Designing a minibinder against Liberibacter integration host factor subunit alpha

Target, integration host factor subunit alpha from Liberibacter: MNKALTRADLVKSISKKFDITMKDSSSFVNMVFDEICDSAIRGEKVKISSFATFNVRDKKARIGRDPKSGQSFEITPRRVITFKASNVLKKKIMDAFDKDKLRE

Starting binder: SKSPIEVYGEEFEKQFKNGEPVGGYGAMYYLIYLIYEESDPNSKKAKKAKKILDKIVNAIKNDPDGEVEIDLEDIAEVFFEQ

Co-folded model of the target and the binder:
């Protein structure tokens, strides 16, 4: 019974949570899947929101060095999507940690 | 009280319902939250989603003015993992 949500399940959930049509929810979900694919291909920087700021960054291949052995090795290139929280979200997350810590 | 991950999801939902723009990457990270919240917690997708969400909320705690870097490959695994 290890069912993960499918793309179709996400469409249903979004439609219900935000009280929008299934068509609009499908467009929302499709946009996300397309953005993941586009970012993997093009690496384009995208949007700023009041919730958080997001960027795509290409991490170039570079030569690392094992400090113990002194040997050089190549760190392979990779792509990351950054997340920087807004001030409102930061405060709420930090407050949640404080309350969670007190309960533990 | 609500966990940091729950607070993350609720704030997104609040802002989206209020008409705030979210952008494609904001929506993407919210879908990662939904996969975590609504999937069987023992599923591979839910475990990967939780790992990303934990990374985000812990990074905010430890360096609130910094950016959190999430590998695109890890994101893709959440959405395309069986």
């Amino acid at each position: 019974m290890n069912k993960a949500l499918t793309r179709a399940d996400l469409v249903k959930s979004i439609s219900k949570k935000f009280d929008i049509t299934m068509k609009d929810s499908s467009s929302f979900v499709n946009m996300v899947f397309d953005e993941i694919c586009d970012s993997a291909i093009r690496g384009e920087k995208v949007k700023i929101s009041s919730f958080a700021t997001f960027n795509v960054r290409d991490k170039k291949a570079r030569i690392g060095r094992d400090p113990k052995s002194g040997q050089s090795f190549e760190i392979t290139p990779r792509r990351v999507i950054t997340f920087k929280a807004s001030n409102v979200l930061k405060k709420k997350i930090m407050d949640a940690f404080d309350k969670d810590k007190l309960r533990e | 009280s609500k966990s940091p991950i729950e607070v993350y999801g609720e704030e997104f939902e609040k802002q989206f319902k209020n008409g705030e723009p979210v952008g494609g990457y904001g929506a993407m990270y919210y879908l990662i939250y939904l996969i975590y919240e609504e999937s069987d917690p023992n599923s591979k997708k839910a475990k990967k989603a939780k790992k990303i969400l934990d990374k985000i909320v812990n990074a905010i705690k430890n360096d609130p003015d910094g950016e959190v870097e999430i590998d695109l490959e890890d994101i893709a695994e959440v959405f395309f993992e069986q």

Every structure and outcome here was predicted by computer, and no binding was measured.

1. The first candidate combined Y8F in binder helix 1 with A27F in helix 2, and scored above the starting design. Without its hydroxyl, residue 8 still lay against target Phe51 and Phe83, though it left Leu89. Binder Ala27 had reached only target Phe28, whereas Phe27 also met Ile14, Val29 and Val32. Filling this hydrophobic patch plausibly helped, but neither edit was tested alone. The candidate became the template, the design on which edits were made until another scored above it.

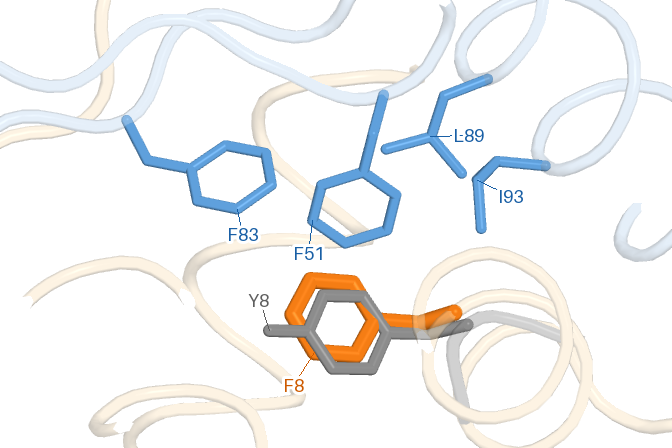
Y8F beside target Phe51, Phe83, Leu89 and Ile93, with the old side chain gray, the new one orange and target residues blue. Only one of the repeated predictions is pictured each time, with dashes for its possible hydrogen bonds; some don't hold up in repeat predictions, and the text doesn't count them.

2. With K17T in helix 1 and L34H in helix 2, the candidate scored below the template. The shorter Thr17 hardly reached target Phe18. Binder Leu34 had rested against target Leu10, Ile14 and Lys17; histidine kept Ile14 and hydrogen-bonded to Ser13, while binder Glu38 lost its bonds to target Ser13 and Lys17. The new polar contact apparently did not repay what it displaced.

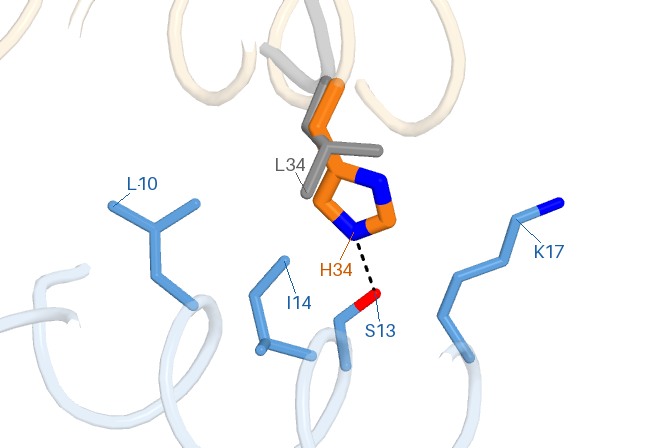
L34H beside target Leu10, Ser13, Ile14 and Lys17.

3. E11K in helix 1 and E38G in helix 2 together scored below the template. Lys11 kept the glutamate's packing but could not form its salt bridge to target Lys92. Gly38 gave up a hydrogen bond to target Ser13 and a salt bridge to target Lys17. Removing acidic partners from these lysines was a likely cost, and glycine also tends to destabilize helices.

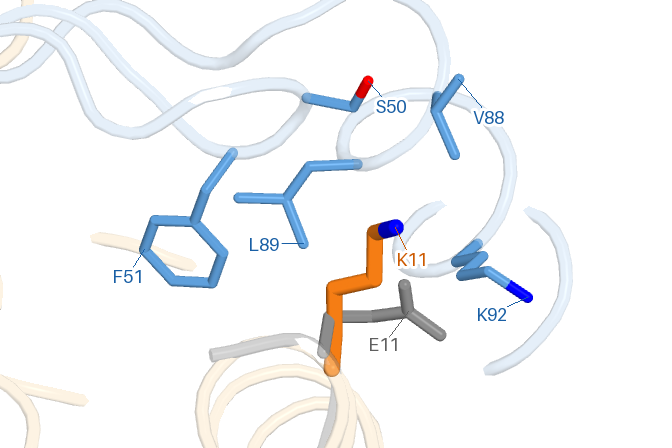
E11K beside target Phe51, Leu89 and Lys92.

4. The helix 2 edits Y25L and Y29F scored above the template. Leu25 met the same target residues as the tyrosine had: Ile41, Val46, Phe54, Val56 and Ile81. Phe29 stayed against target Phe54 and Ile81, but lost Phe83 and a hydrogen bond to the Ile81 backbone. This greasy surface may have suited side chains with no hydroxyl to bury. Both edits entered the template.

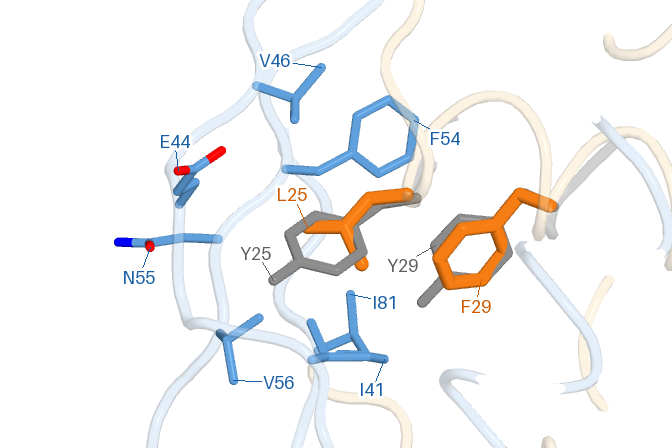
Y25L and Y29F among target Ile41, Val46, Phe54, Val56 and Ile81.

5. A candidate carrying L31F and L34P, both in helix 2, scored far below the template. Binder Leu31 had contacted target Ile14, Val29 and Val32, and Leu34 had contacted target Leu10, Ile14 and Lys17. The edited binder could not be placed reliably, so its contacts were unknown. Proline, which lacks the backbone hydrogen a helix needs, was the likelier culprit, though phenylalanine could have caused crowding.

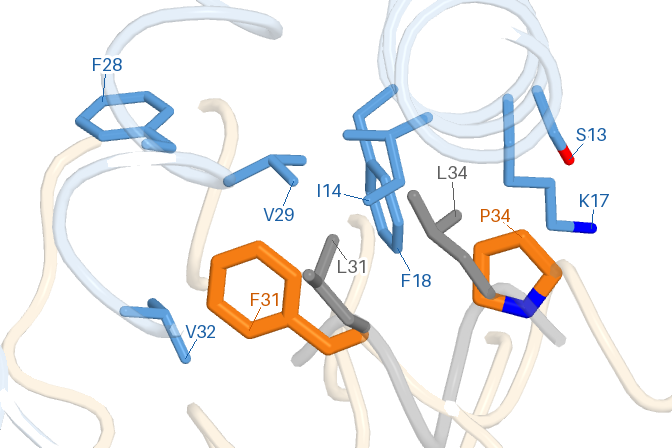
L31F and L34P with target Ile14, Lys17, Val29 and Val32.

6. Pairing F12L in helix 1 with Y30W in helix 2 put the score far below the template's. Binder Phe12 had spanned target Ile48 and Phe51, but leucine reached only Phe51. Binder Glu20 also lost target Ile48 and its hydrogen bond to the Ser49 backbone. Trp30 retained the tyrosine's partners, target Ile14 and Phe18, so the visible losses pointed toward position 12, without clearing the bulkier tryptophan.

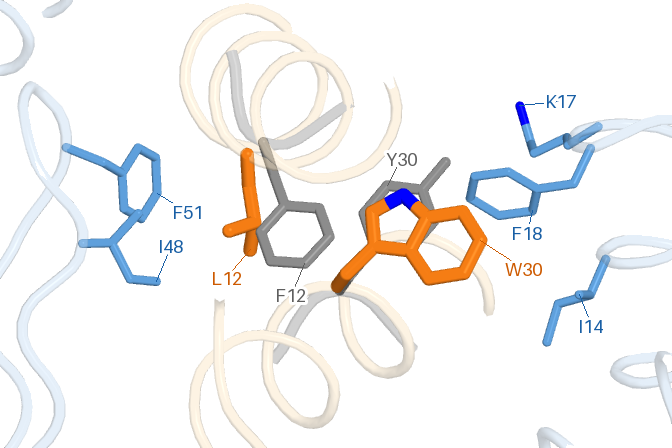
Y30W and F12L with target Ile14, Phe18, Ile48 and Phe51.

7. Q15I in helix 1, together with Y30R in helix 2, scored far below the template. Ile15 added target Phe51 to the glutamine's contact with Ile48, although binder Phe12 lost its own hold on Ile48. Arg30 kept target Phe18, left Ile14 and brought a positive charge near target Lys17. Repulsion in place of aromatic packing probably contributed.

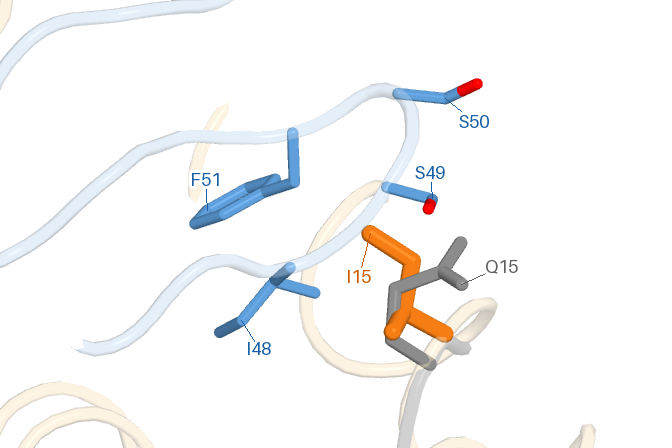
Q15I beside target Ile48, Ser49, Ser50 and Phe51.

8. The candidate with E13S in helix 1 and L31V in helix 2 scored below the template. Residue 13 touched target Phe18 before and after. Val31, however, traded target Ile14, Val29 and Val32 for Leu10, and binder Phe27, Tyr30 and Leu34 also lost some packing. Valine, shorter and branched close to the backbone, seemed to seat this helix face less well.

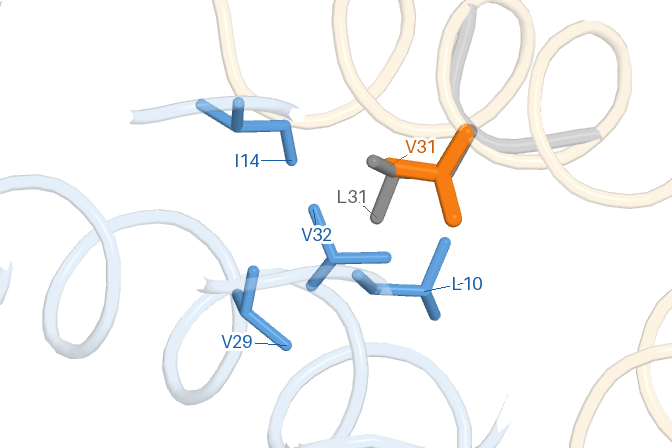
L31V among target Leu10, Ile14, Val29 and Val32.

9. When F8L in helix 1 was joined by S39W in the loop after helix 2, the score fell far below the template's. Leu8 touched target Leu89 instead of the rings of Phe51 and Phe83. Trp39 lay against target Leu5 and Leu10 but lost the serine's hydrogen bond to the Leu5 backbone. Either the broken aromatic cluster or the missing loop anchor could have been responsible.

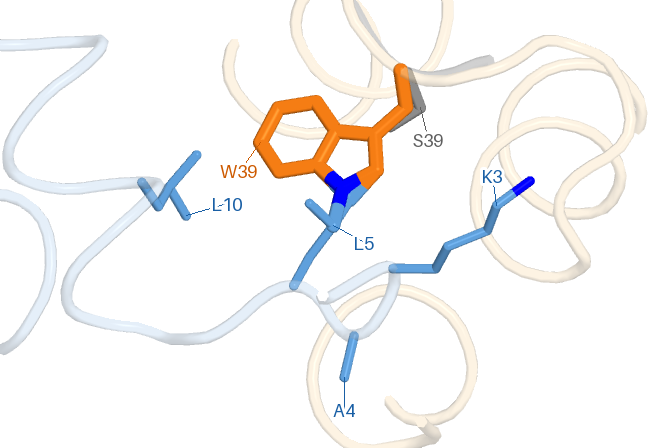
S39W beside target Lys3, Ala4, Leu5 and Leu10.

10. F29L in helix 2 and E69R in the binder's strand scored below the template. Leu29 kept target Phe54 and exchanged Ile81 for Phe83. Binder Glu69 had formed salt bridges with target Arg57 and Lys59, whereas arginine only rested against Val80 and Thr82. Reversing the charge beside this basic patch was the more evident liability.

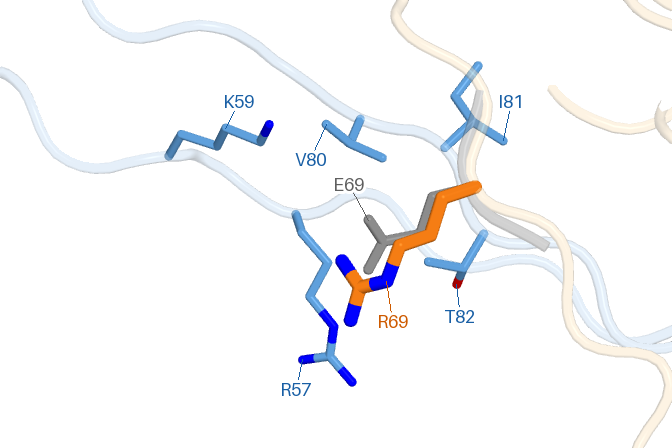
E69R beside target Arg57, Lys59, Val80 and Thr82.

11. With G24S in helix 2 and S43T in the following loop, the candidate scored above the template. Gly24 had only grazed target Met31 and Val32, while serine offered a hydrogen bond to Glu35. Thr43 kept target Asn2 and Ala4 and added Lys3. Either small addition may have helped, since they extended the interface without costing contacts elsewhere. Both were carried into the template.

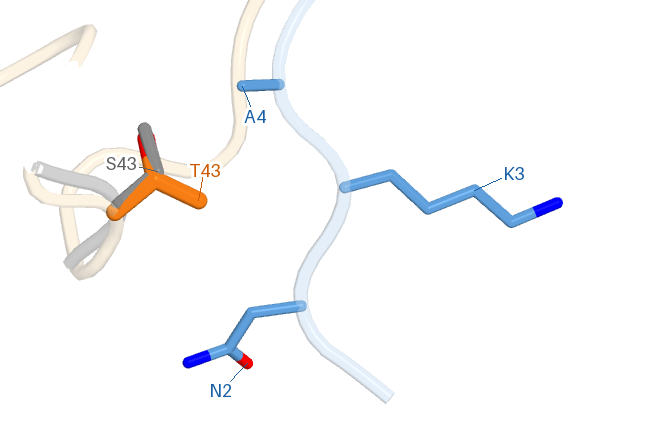
S43T beside target Asn2, Lys3 and Ala4.

12. F12V in helix 1 and the loop edit D40H scored below the template. His40 preserved the aspartate's backbone hydrogen bond with target Lys3 and added a bond to Asn2. Val12, like leucine earlier, lost target Ile48, and binder Glu20 came away from Ile48 and Ser49. The repetition suggested that the reach of Phe12 mattered.

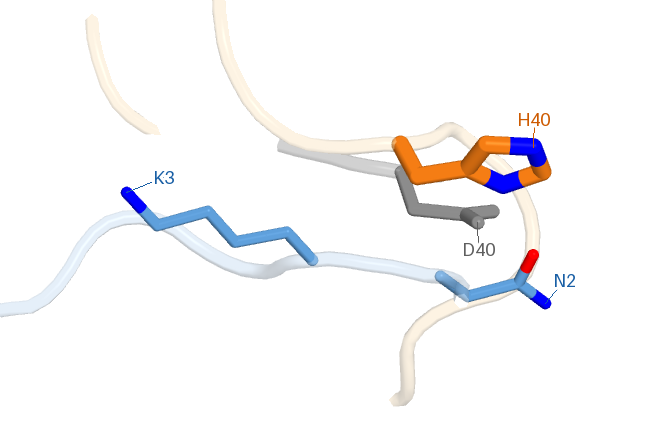
D40H beside target Asn2 and Lys3.

13. Combining Q15M in helix 1 with E67R, just before the strand, gave a score below the template's. Met15 gained target Phe51, but binder Phe12 and Glu20 both lost target Ile48. Arg67 forfeited the salt bridge to target Arg57 and sat near the like charge of Lys84. Repulsion or the rearrangement around Ile48 could have explained the drop.

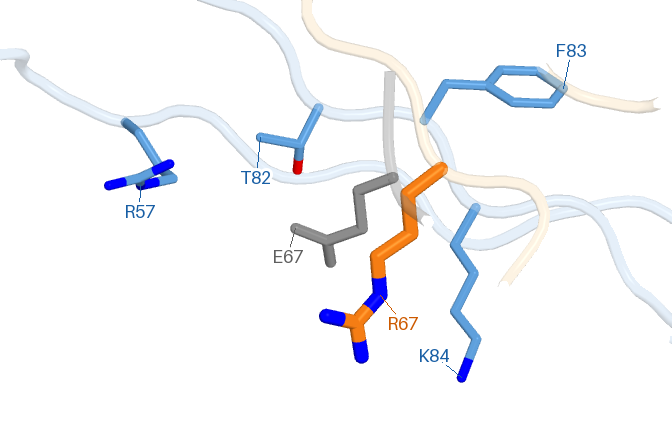
E67R beside target Arg57, Thr82, Phe83 and Lys84.

14. F16I in helix 1 and K61Y in helix 3 scored about level with the template and were not kept. Ile16 held the same contact with target Phe18. Binder Lys61 had touched only target Phe97; tyrosine also reached Met94 and hydrogen-bonded to Lys101. The contacts did not explain why this wider footprint brought no gain.

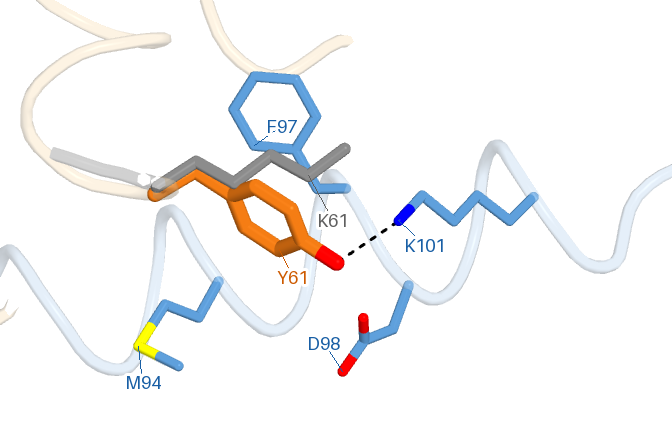
K61Y beside target Met94, Phe97, Asp98 and Lys101.

15. K61Y, now paired with the loop edit G66Q, scored on a par with the template, which stayed unchanged. Tyr61 made the same packing and hydrogen-bonded to target Asp98 as well as Lys101. Gln66, like the glycine, merely brushed target Phe83. Level outcomes with different partner edits suggested that extra contacts at position 61 were worth little.

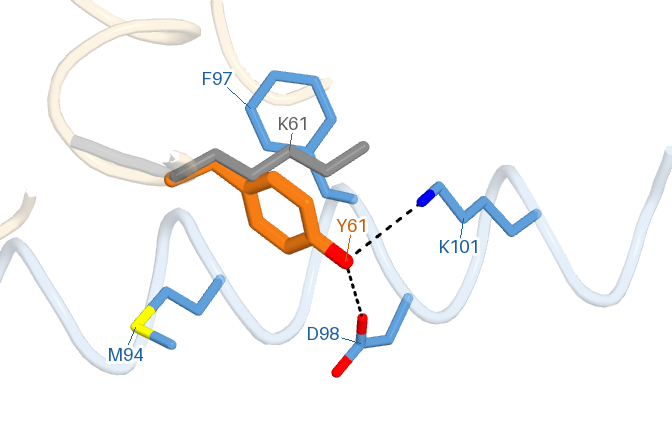
K61Y in this candidate, with target Met94, Phe97, Asp98 and Lys101.

16. The loop edits T43M and E67Q left the score roughly where it was and were not adopted. Met43 covered the same target residues as threonine, Asn2 to Ala4. Gln67 stayed against target Thr82 and Lys84 without the salt bridge to Arg57. That bridge therefore looked dispensable, and its loss was unlikely to explain candidate 13 by itself.

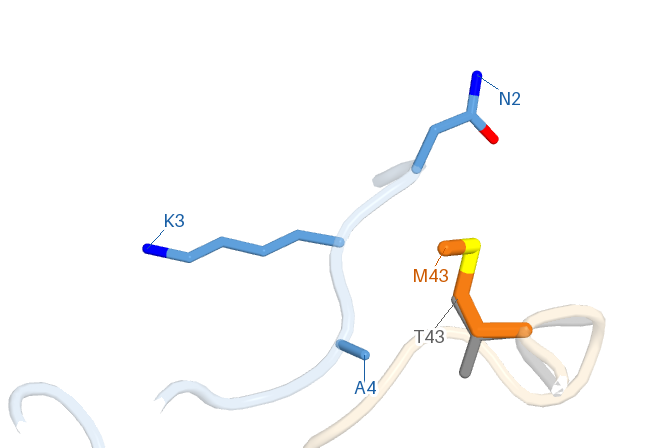
T43M beside target Asn2, Lys3 and Ala4.

17. A candidate with F12V in helix 1 and D65Q in the loop before the strand scored below the template. Gln65 lost the salt bridge to target Lys90 and made little other contact. Val12 again lost target Ile48, and binder Glu20 again left Ile48 and Ser49. The edit shared with candidate 12 was the stronger suspect.

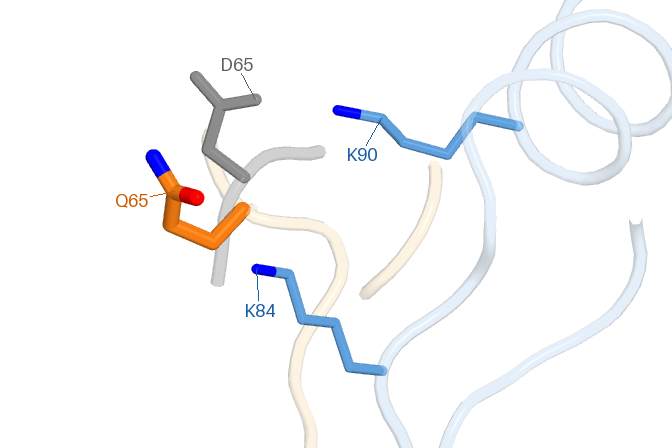
D65Q beside target Lys84 and Lys90.

18. V22T, in the loop before helix 2, and D65E scored about even with the template and were set aside. Thr22, similar in shape to valine, stayed on target Ile48. The longer Glu65 moved its salt bridge from target Lys90 to Lys84, suggesting that this loop did not need one particular lysine.

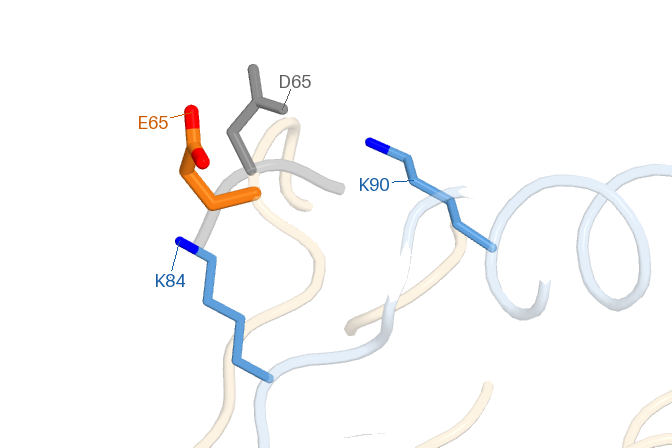
D65E beside target Lys84 and Lys90.

19. F12I in helix 1 and the loop edit D40E scored below the template. Glu40 reproduced the aspartate's contacts with target Asn2 and Lys3, including the backbone hydrogen bond. Ile12 kept target Phe51 but lost Ile48, and binder Glu20 lost its contacts there too. Hydrophobicity without the ring's reach again seemed insufficient.

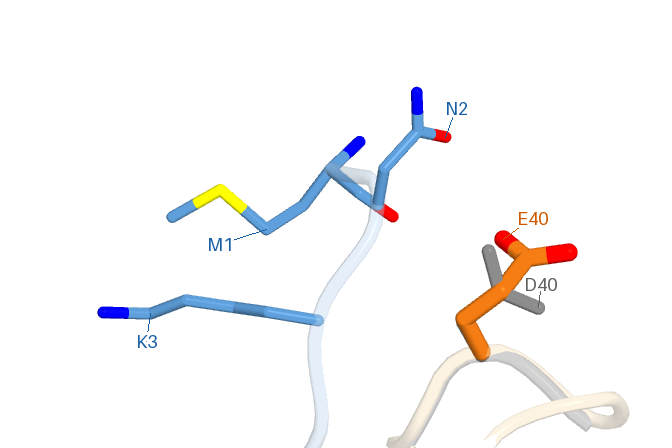
D40E beside target Met1, Asn2 and Lys3.

The best design was candidate 11, which carried Y8F, G24S, Y25L, A27F, Y29F and S43T and scored far above the start, with a confidently predicted interface.

Final binder: SKSPIEVFGEEFEKQFKNGEPVGSLGFMFYLIYLIYEESDPNTKKAKKAKKILDKIVNAIKNDPDGEVEIDLEDIAEVFFEQ

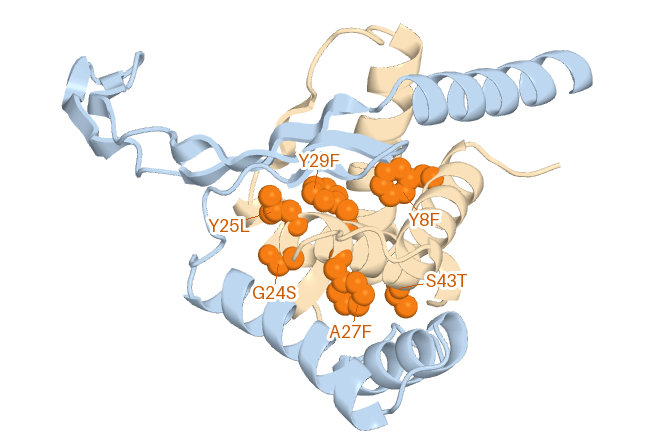
The final complex, with the target pale blue, the binder pale orange and side chains that differ from the start as orange spheres.

Against this target, the predictions favored a broad hydrophobic face on binder helix 2. Phe27, Tyr30, Leu31 and Leu34 covered the target helices bearing Ile14 and Val32, while Leu25 and Phe29, free of hydroxyls, met target Phe54 and Ile81. On helix 1 they favored phenylalanine at position 8, against target Phe51 and Phe83, and at position 12, spanning target Ile48 and Phe51. Because edits came in pairs, these preferences remained inferences, with Phe12 the most repeatedly supported.

Around that core, the predictions favored acidic side chains facing the target's basic ones: binder Glu11 by Lys92, Glu38 by Lys17, and Glu69 by Arg57 and Lys59. Small hydroxyl-bearing residues suited binder positions 24, 39 and 43, though 43 also accepted methionine. Binder Val68, Ile70 and Leu72 paired through their backbones with a target strand, an arrangement no edit to those residues tested. The changes to avoid, by these predictions, were smaller side chains at binder positions 8, 12 and 31, proline or histidine at 34, glycine at 38, bulk at 39, and positive charge at 11, 30, 67 or 69.